Mutating a minibinder against a PadR family regulator

The target, a PadR family transcriptional regulator from Candidatus Edwardsbacteria: MSPRSSDTERLHAPVGCDCHSRRIPRFVVPSLLLLLKVKPGYGYELMQRIDEMGLFNGPADPAAVYRTLRKLESNKLVQSAWDTQNKGPARRCYRITAAGQKSLKTWRSLIAERKKSLEQLLRMFDEG

The 64-residue starting binder: QDYAKEAPNPYDFFLMMAAHLKREKPGVSLKELTLKTLEKQPEIKKHFPDNWEEVLDYVVKENQ

Predicted starting complex, target first:
């Protein structure tokens, strides 16, 4: 019975990785804003649309997406209203605001800078 | 009128949860998945309406 076998095999996630969690996907804020820029949508439809973007590990966490939508609305980057149709339960329709569209331009710049940094880090791995 | 504050936000969260469960396990009962989820995450129970089973039928129709 080797103690090195059990200890060594437990190390599979790097420090700082959230690989074991149903955590909110990275960049959920700009993803939701991009989806709403294309068209307004209901919360449950946004869940499906964010999964279809293919940018995240596994299905989006509803609690995290809901909290993000509430925060975006609180900051006036989106707005919502009940769509009270005559049939079936009411649905909450979300729309991007002008402030949300400005926020997307800032997000694009931040993502571009992050991309450059990650590419440099990868080059260092390949050269080392 | 401040429509952003109207209507129960717990219901919107429930609809999002239902859509998530359906996509995660498309071949199984949403009722069973919802019950298991509520058991594992009791904090979210406050977001589920009493008639959640009837609402699930609506969600299925909407996603045809």
């Amino acid at each position: 019975m080797s103690p090195r076998s059990s200890d060594t095999e437990r190390l599979h996630a790097p420090v700082g990785c959230d690989c074991h969690s149903r955590r909110i996907p990275r960049f959920v804020v700009p993803s939701l804003l991009l989806l709403l820029k294309v068209k307004p949508g209901y919360g449950y439809e946004l869940m499906q649309r964010i999964d279809e973007m293919g940018l995240f590990n596994g299905p989006a966490d509803p609690a995290a997406v809901y909290r993000t939508l509430r925060k975006l609305e609180s900051n006036k980057l989106v707005q919502s209203a009940w769509d009270t149709q005559n049939k079936g339960p009411a649905r909450r329709c979300y729309r991007i605001t002008a402030a949300g569209q400005k926020s997307l331009k800032t997000w694009r710049s931040l993502i571009a800078e992050r991309k450059k940094s990650l590419e440099q880090l990868l080059r260092m791995f390949d050269e080392g | 009128q401040d429509y952003a504050k109207e209507a129960p936000n717990p219901y919107d969260f429930f609809l999002m949860m239902a859509a998530h469960l359906k996509r995660e396990k498309p071949g199984v009962s949403l009722k069973e998945l919802t019950l298991k989820t509520l058991e594992k995450q009791p904090e979210i129970k406050k977001h589920f309406p009493d008639n959640w089973e009837e609402v699930l039928d609506y969600v299925v129709k909407e996603n045809q």

The site on the target includes helices bearing Tyr44, Asp51, Tyr66, Arg67 and Arg70, strands bearing Arg91, Arg92 and Tyr94, and loops containing Pro59 and Pro89. The binder meets it mainly through helix 1. All structures and binding effects here come from computation, not measurement. Each mutant is made from the best design so far, the incumbent, and compared with it.

The first mutant combines E6P, P8Y and M17F. Binder loop residues Glu6 and Pro8 graze target Arg92 and Trp82 respectively, while Met17 in helix 1 rests on target Pro62. Together the mutations seem plainly unfavorable to predicted binding. No reliable pose emerges, so the cause cannot be traced.

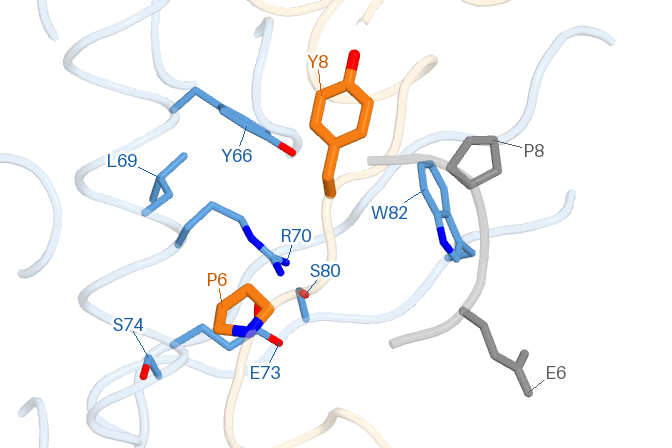
P8Y and E6P, laid onto the earlier pose near target Tyr66, Arg70 and Trp82, with old side chains gray, new ones orange and target residues blue. The close-ups each come from a single predicted structure, whose polar contacts are dashed; the discussion ignores those that don't recur across predictions.

H47E replaces a helix 3 histidine that has no steady target contact. Engineered into the incumbent, it tightens predicted binding. The pose shifts, and Glu47 forms salt bridges with target Arg70 and Arg92. An acid probably suits this positively charged patch, and the mutation is kept.

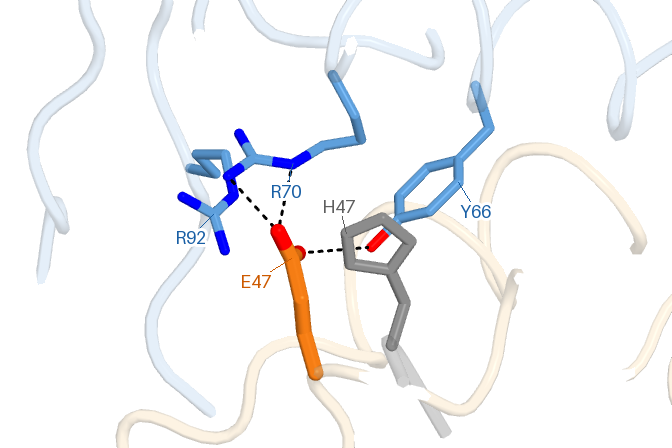
H47E with target Tyr66, Arg70 and Arg92, the old binder laid onto the new pose.

E24H alters a helix 1 glutamate lying against target Pro59. Introducing it raises the predicted affinity. His24 keeps that contact and hydrogen bonds to target Asp51, while binder His20 gains a hydrogen bond to the backbone of target Ala60. Placing a donor beside Asp51, instead of a like charge, is the likely benefit. This mutation is also kept.

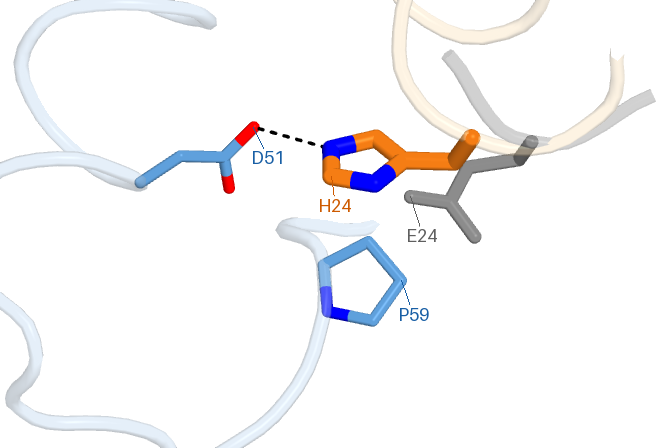
E24H with target Asp51 and Pro59.

H20Y changes that neighboring histidine, which also lies against target Pro59 and Pro62. Following the mutation, the modelled complex is less stable. Tyr20 still meets both prolines but loses the Ala60 bond, and binder Asp12 loses its hydrogen bond to target Tyr94. Ring packing alone apparently cannot replace histidine's well-placed donor.

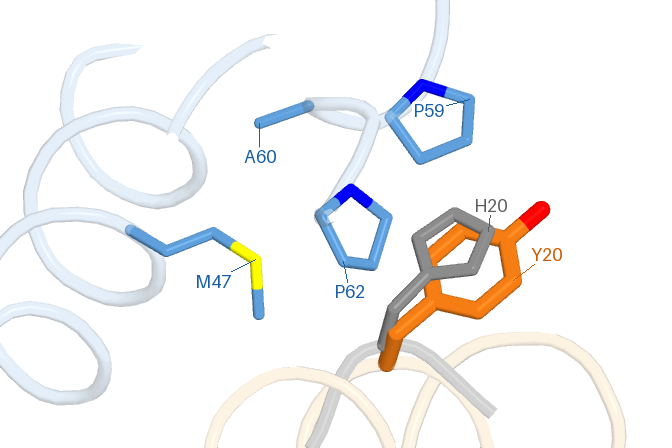
H20Y with target Pro59, Ala60 and Pro62.

The next mutant combines L21Y, at a helix 1 position without steady target contact, with H24E and E47H, which replace the partners of target Asp51 and Arg70. Its predicted recognition of the target is far poorer than the incumbent's. Those polar links and the Ala60 bond disappear, while Tyr21 finds no partner. The reversions probably account for much of the loss, though L21Y is not tested alone.

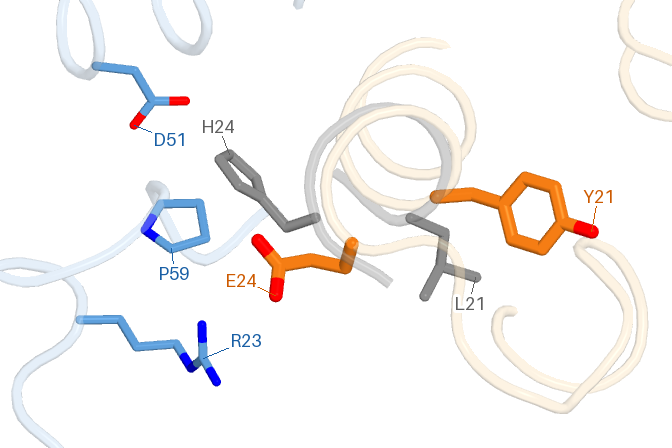
H24E and L21Y with target Arg23, Asp51 and Pro59.

D12E lengthens the helix 1 acid that hydrogen bonds to target Tyr94. It seems inconsequential for predicted binding. Glu12 keeps the bond and adds a salt bridge with target Arg92, but binder Tyr11 loses contact with target Arg91. Either acid appears to serve, and Asp12 stays.

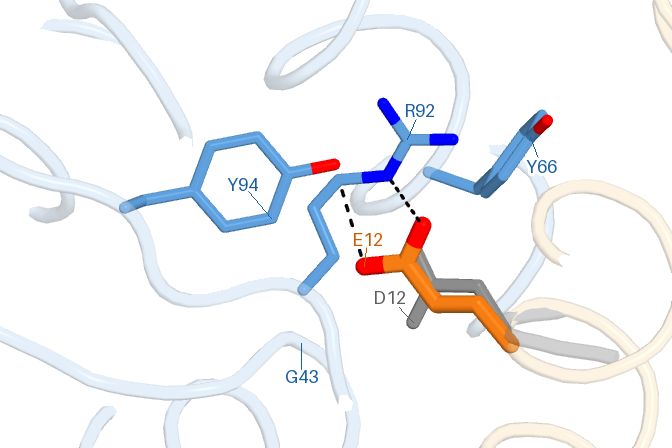
D12E with target Tyr66, Arg92 and Tyr94.

L15E puts an acid where a helix 1 leucine lies against target Tyr44 and Arg91. Engineered into the incumbent, it leaves predicted binding about the same. Glu15 retains both contacts and forms a salt bridge with Arg91, which may just repay the cost of partly burying a charge. The incumbent stands.

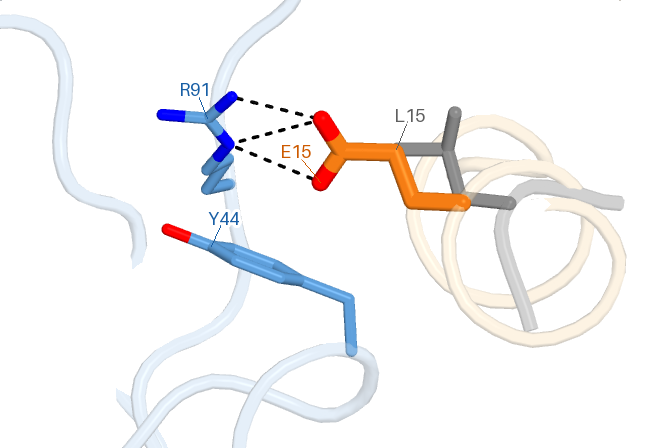
L15E with target Tyr44 and Arg91.

H24L replaces the histidine that meets target Asp51 and Pro59. Introducing it sharply lowers the predicted affinity. Leu24 still touches Pro59 but cannot hydrogen bond to Asp51. Since glutamate also does worse here, histidine's advantage probably lies in that bond.

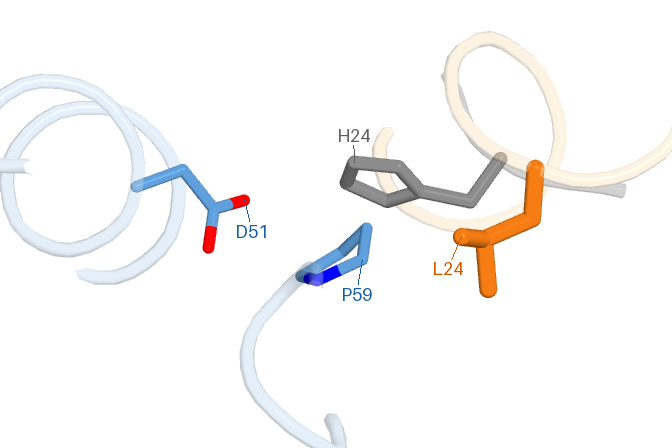
H24L with target Asp51 and Pro59.

D12Y exchanges the acid bonded to target Tyr94 for an aromatic ring. Following it, the modelled complex is less stable. Tyr12 reaches target Tyr66, Trp82 and Arg92 and hydrogen bonds to the backbone of target Gly43, but no longer to Tyr94. Wider contact apparently does not make up for losing an acid beside Arg92.

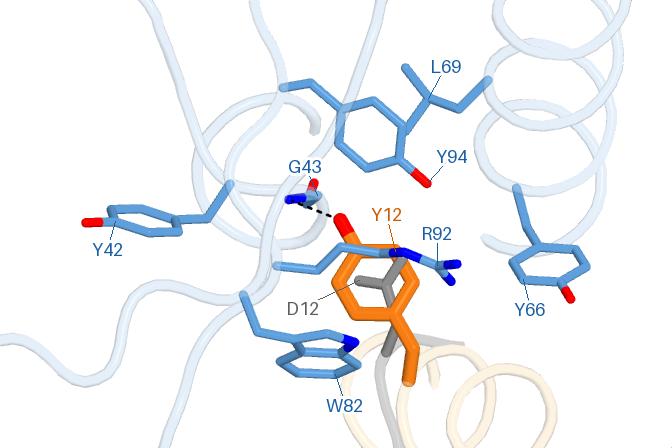
D12Y with target Gly43, Tyr66, Trp82, Arg92 and Tyr94.

M16G removes a helix 1 side chain nestled among target Gly43, Tyr44, Met47, Pro62, Val65 and Tyr66. In this mutant, predicted recognition is far poorer. Gly16 hardly reaches the target, and the Tyr94 bond is lost. Glycine probably leaves a hydrophobic pocket empty and may also weaken the helix.

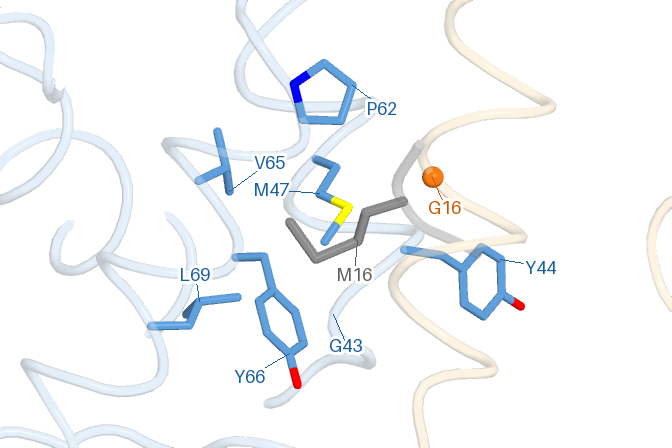
M16G with target Tyr44, Met47, Val65 and Tyr66.

N9H, F13K and E47D come together. In the binder, loop residue Asn9 hydrogen bonds to target Arg92, Phe13 in helix 1 lies against target Tyr66, and Glu47 pairs with target Arg70. The combination seems strongly unfavorable to predicted binding. The pose shifts, His9 bonds through its backbone to Tyr66, Lys13 stays against that ring, and Asp47 has no steady partner. Aspartate may be too short and lysine unwelcome near the arginines, but the effects cannot be separated.

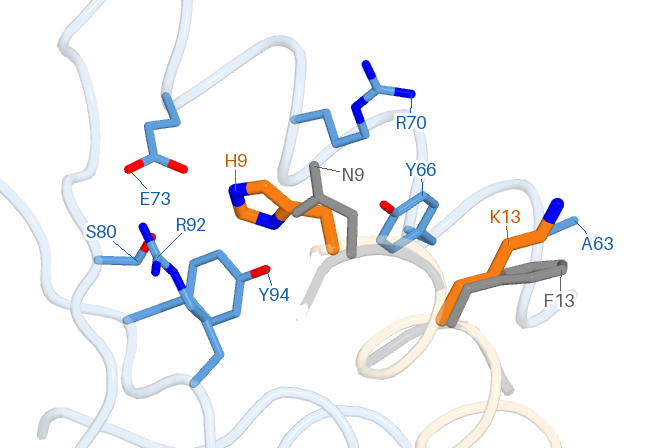
N9H and F13K with target Tyr66, Arg70 and Arg92.

Another mutant joins K5W, N9E and T37L. Binder Lys5, in a loop, brushes target Trp82, Asn9 bonds to target Arg92, and Thr37 in helix 2 brushes target Ala63. Engineered into the incumbent, the set greatly loosens predicted binding. Trp5 meets target Pro89, Glu9 forms salt bridges with target Arg70 and Arg92, and Leu37 remains peripheral. Binder Glu43 and Ile44 lose hold of target Arg67, which may outweigh these gains, though no single mutation can be blamed.

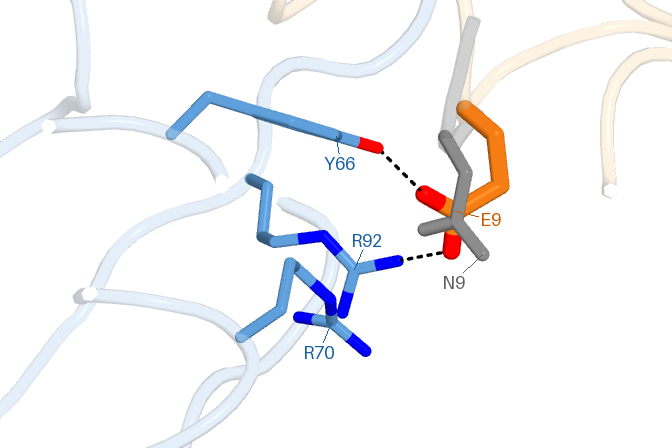
N9E with target Tyr66, Arg70 and Arg92.

E43F replaces the helix 3 glutamate that forms a salt bridge with target Arg67. Introducing it lowers the predicted affinity. Phe43 still lies against the arginine, so the missing charge pairing is the likely cause.

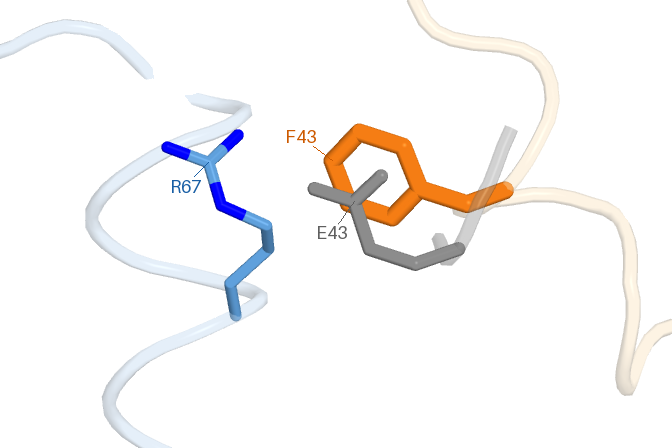
E43F with target Arg67.

L15E returns, now with P49G and V55M. Binder Leu15 touches target Tyr44 and Arg91, while Pro49 in a loop and Val55 in helix 4 have no steady target contact. Following these mutations, the modelled complex is more stable. Glu15 pairs with Arg91, Met55 reaches target Pro89, Gly49 stays clear of the target, and binder Asp12 gains a salt bridge with target Arg92. Because L15E alone was neutral, the gain probably needs methionine's reach, glycine's flexibility or some combination of the mutations. All three are kept.

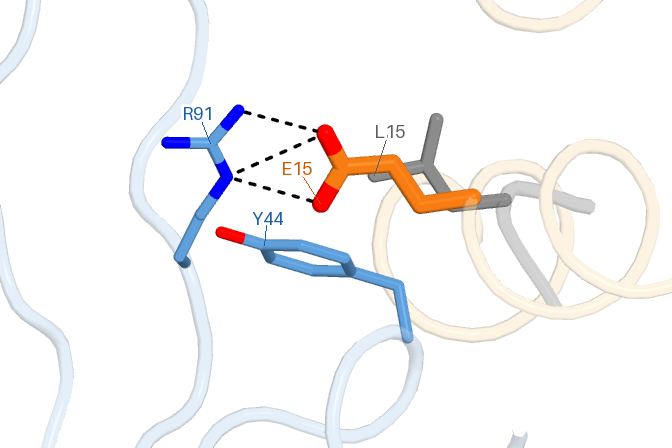
L15E with target Tyr44 and Arg91.

E47M removes a glutamate that, in this incumbent, only grazes target Tyr66 and Arg70. In the mutant, predicted recognition is poorer. Met47 of the binder packs more closely against both, so packing does not explain the loss. Glutamate's charge may attract the nearby arginines even without a steady salt bridge.

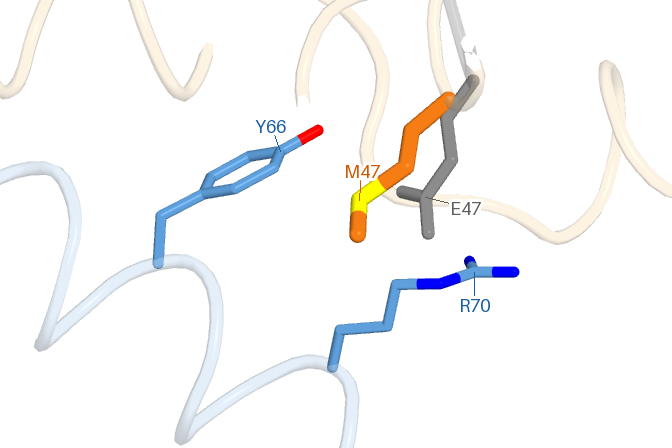
E47M with target Tyr66 and Arg70.

E15W, M16N and R23H all fall in helix 1, where Glu15 pairs with target Arg91, Met16 fills the pocket by target Val65, and Arg23 pairs with target Asp51. Together they seem strongly unfavorable to predicted binding. No dependable pose is found. Removing salt bridges while making the pocket residue polar is a plausible cause, but each mutation's share is unknown.

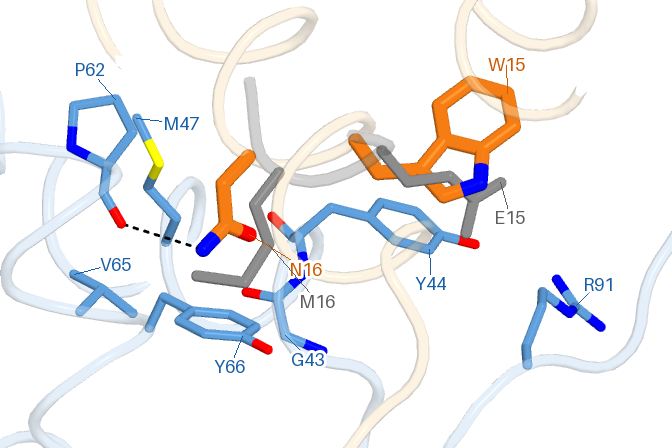
M16N and E15W with target Tyr44, Met47, Val65 and Arg91.

I44S shrinks a helix 3 side chain resting on target Ala63, Tyr66 and Arg67. Engineered into the incumbent, it loosens predicted binding. Ser44 scarcely reaches these residues, probably being too small and polar to cover the surface.

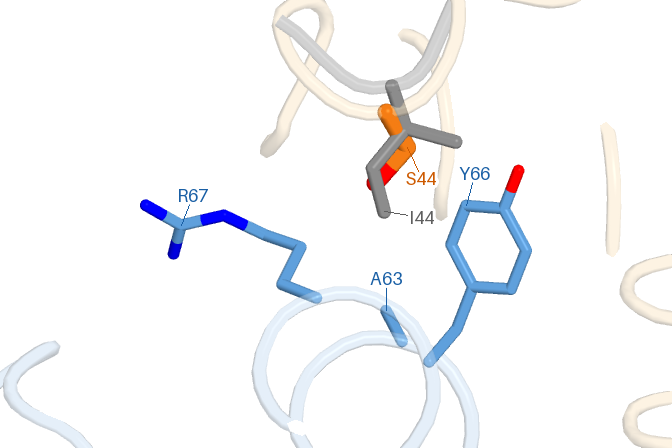
I44S with target Ala63, Tyr66 and Arg67.

The best design overall carries L15E, E24H, H47E, P49G and V55M. It has a confidently modelled interface and is predicted to bind far better than the starting binder.

Its sequence: QDYAKEAPNPYDFFEMMAAHLKRHKPGVSLKELTLKTLEKQPEIKKEFGDNWEEMLDYVVKENQ

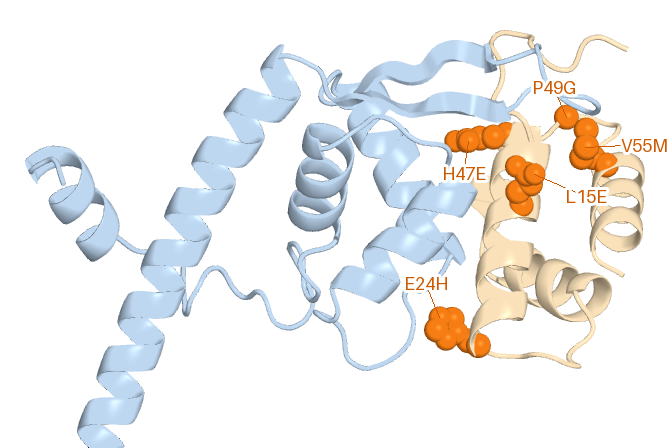
The final complex, with the target pale blue, the binder pale orange and side chains that differ from the start as orange spheres.

The predictions favor a hydrophobic center ringed by matched polar groups. On the binder, the center needs substantial nonpolar side chains: Met16 in the pocket by target Met47, Val65 and Tyr66, and Ile44 over target Ala63 and Tyr66. Histidines at binder positions 20 and 24 supply hydrogen bonds to the target's Ala60 backbone and Asp51. Facing the target's arginines, the predictions favor either acid at binder position 12 and glutamates at 43 and 47. Position 15 accepts leucine or glutamate, while Met55 and Gly49 are supported only as part of a combination.

The changes to avoid are shrinking the central side chains, placing an acid or leucine at binder position 24, and trading well-placed polar groups for bulk. In these models, additional contact does little good when it costs a charge or hydrogen bond that complements the target.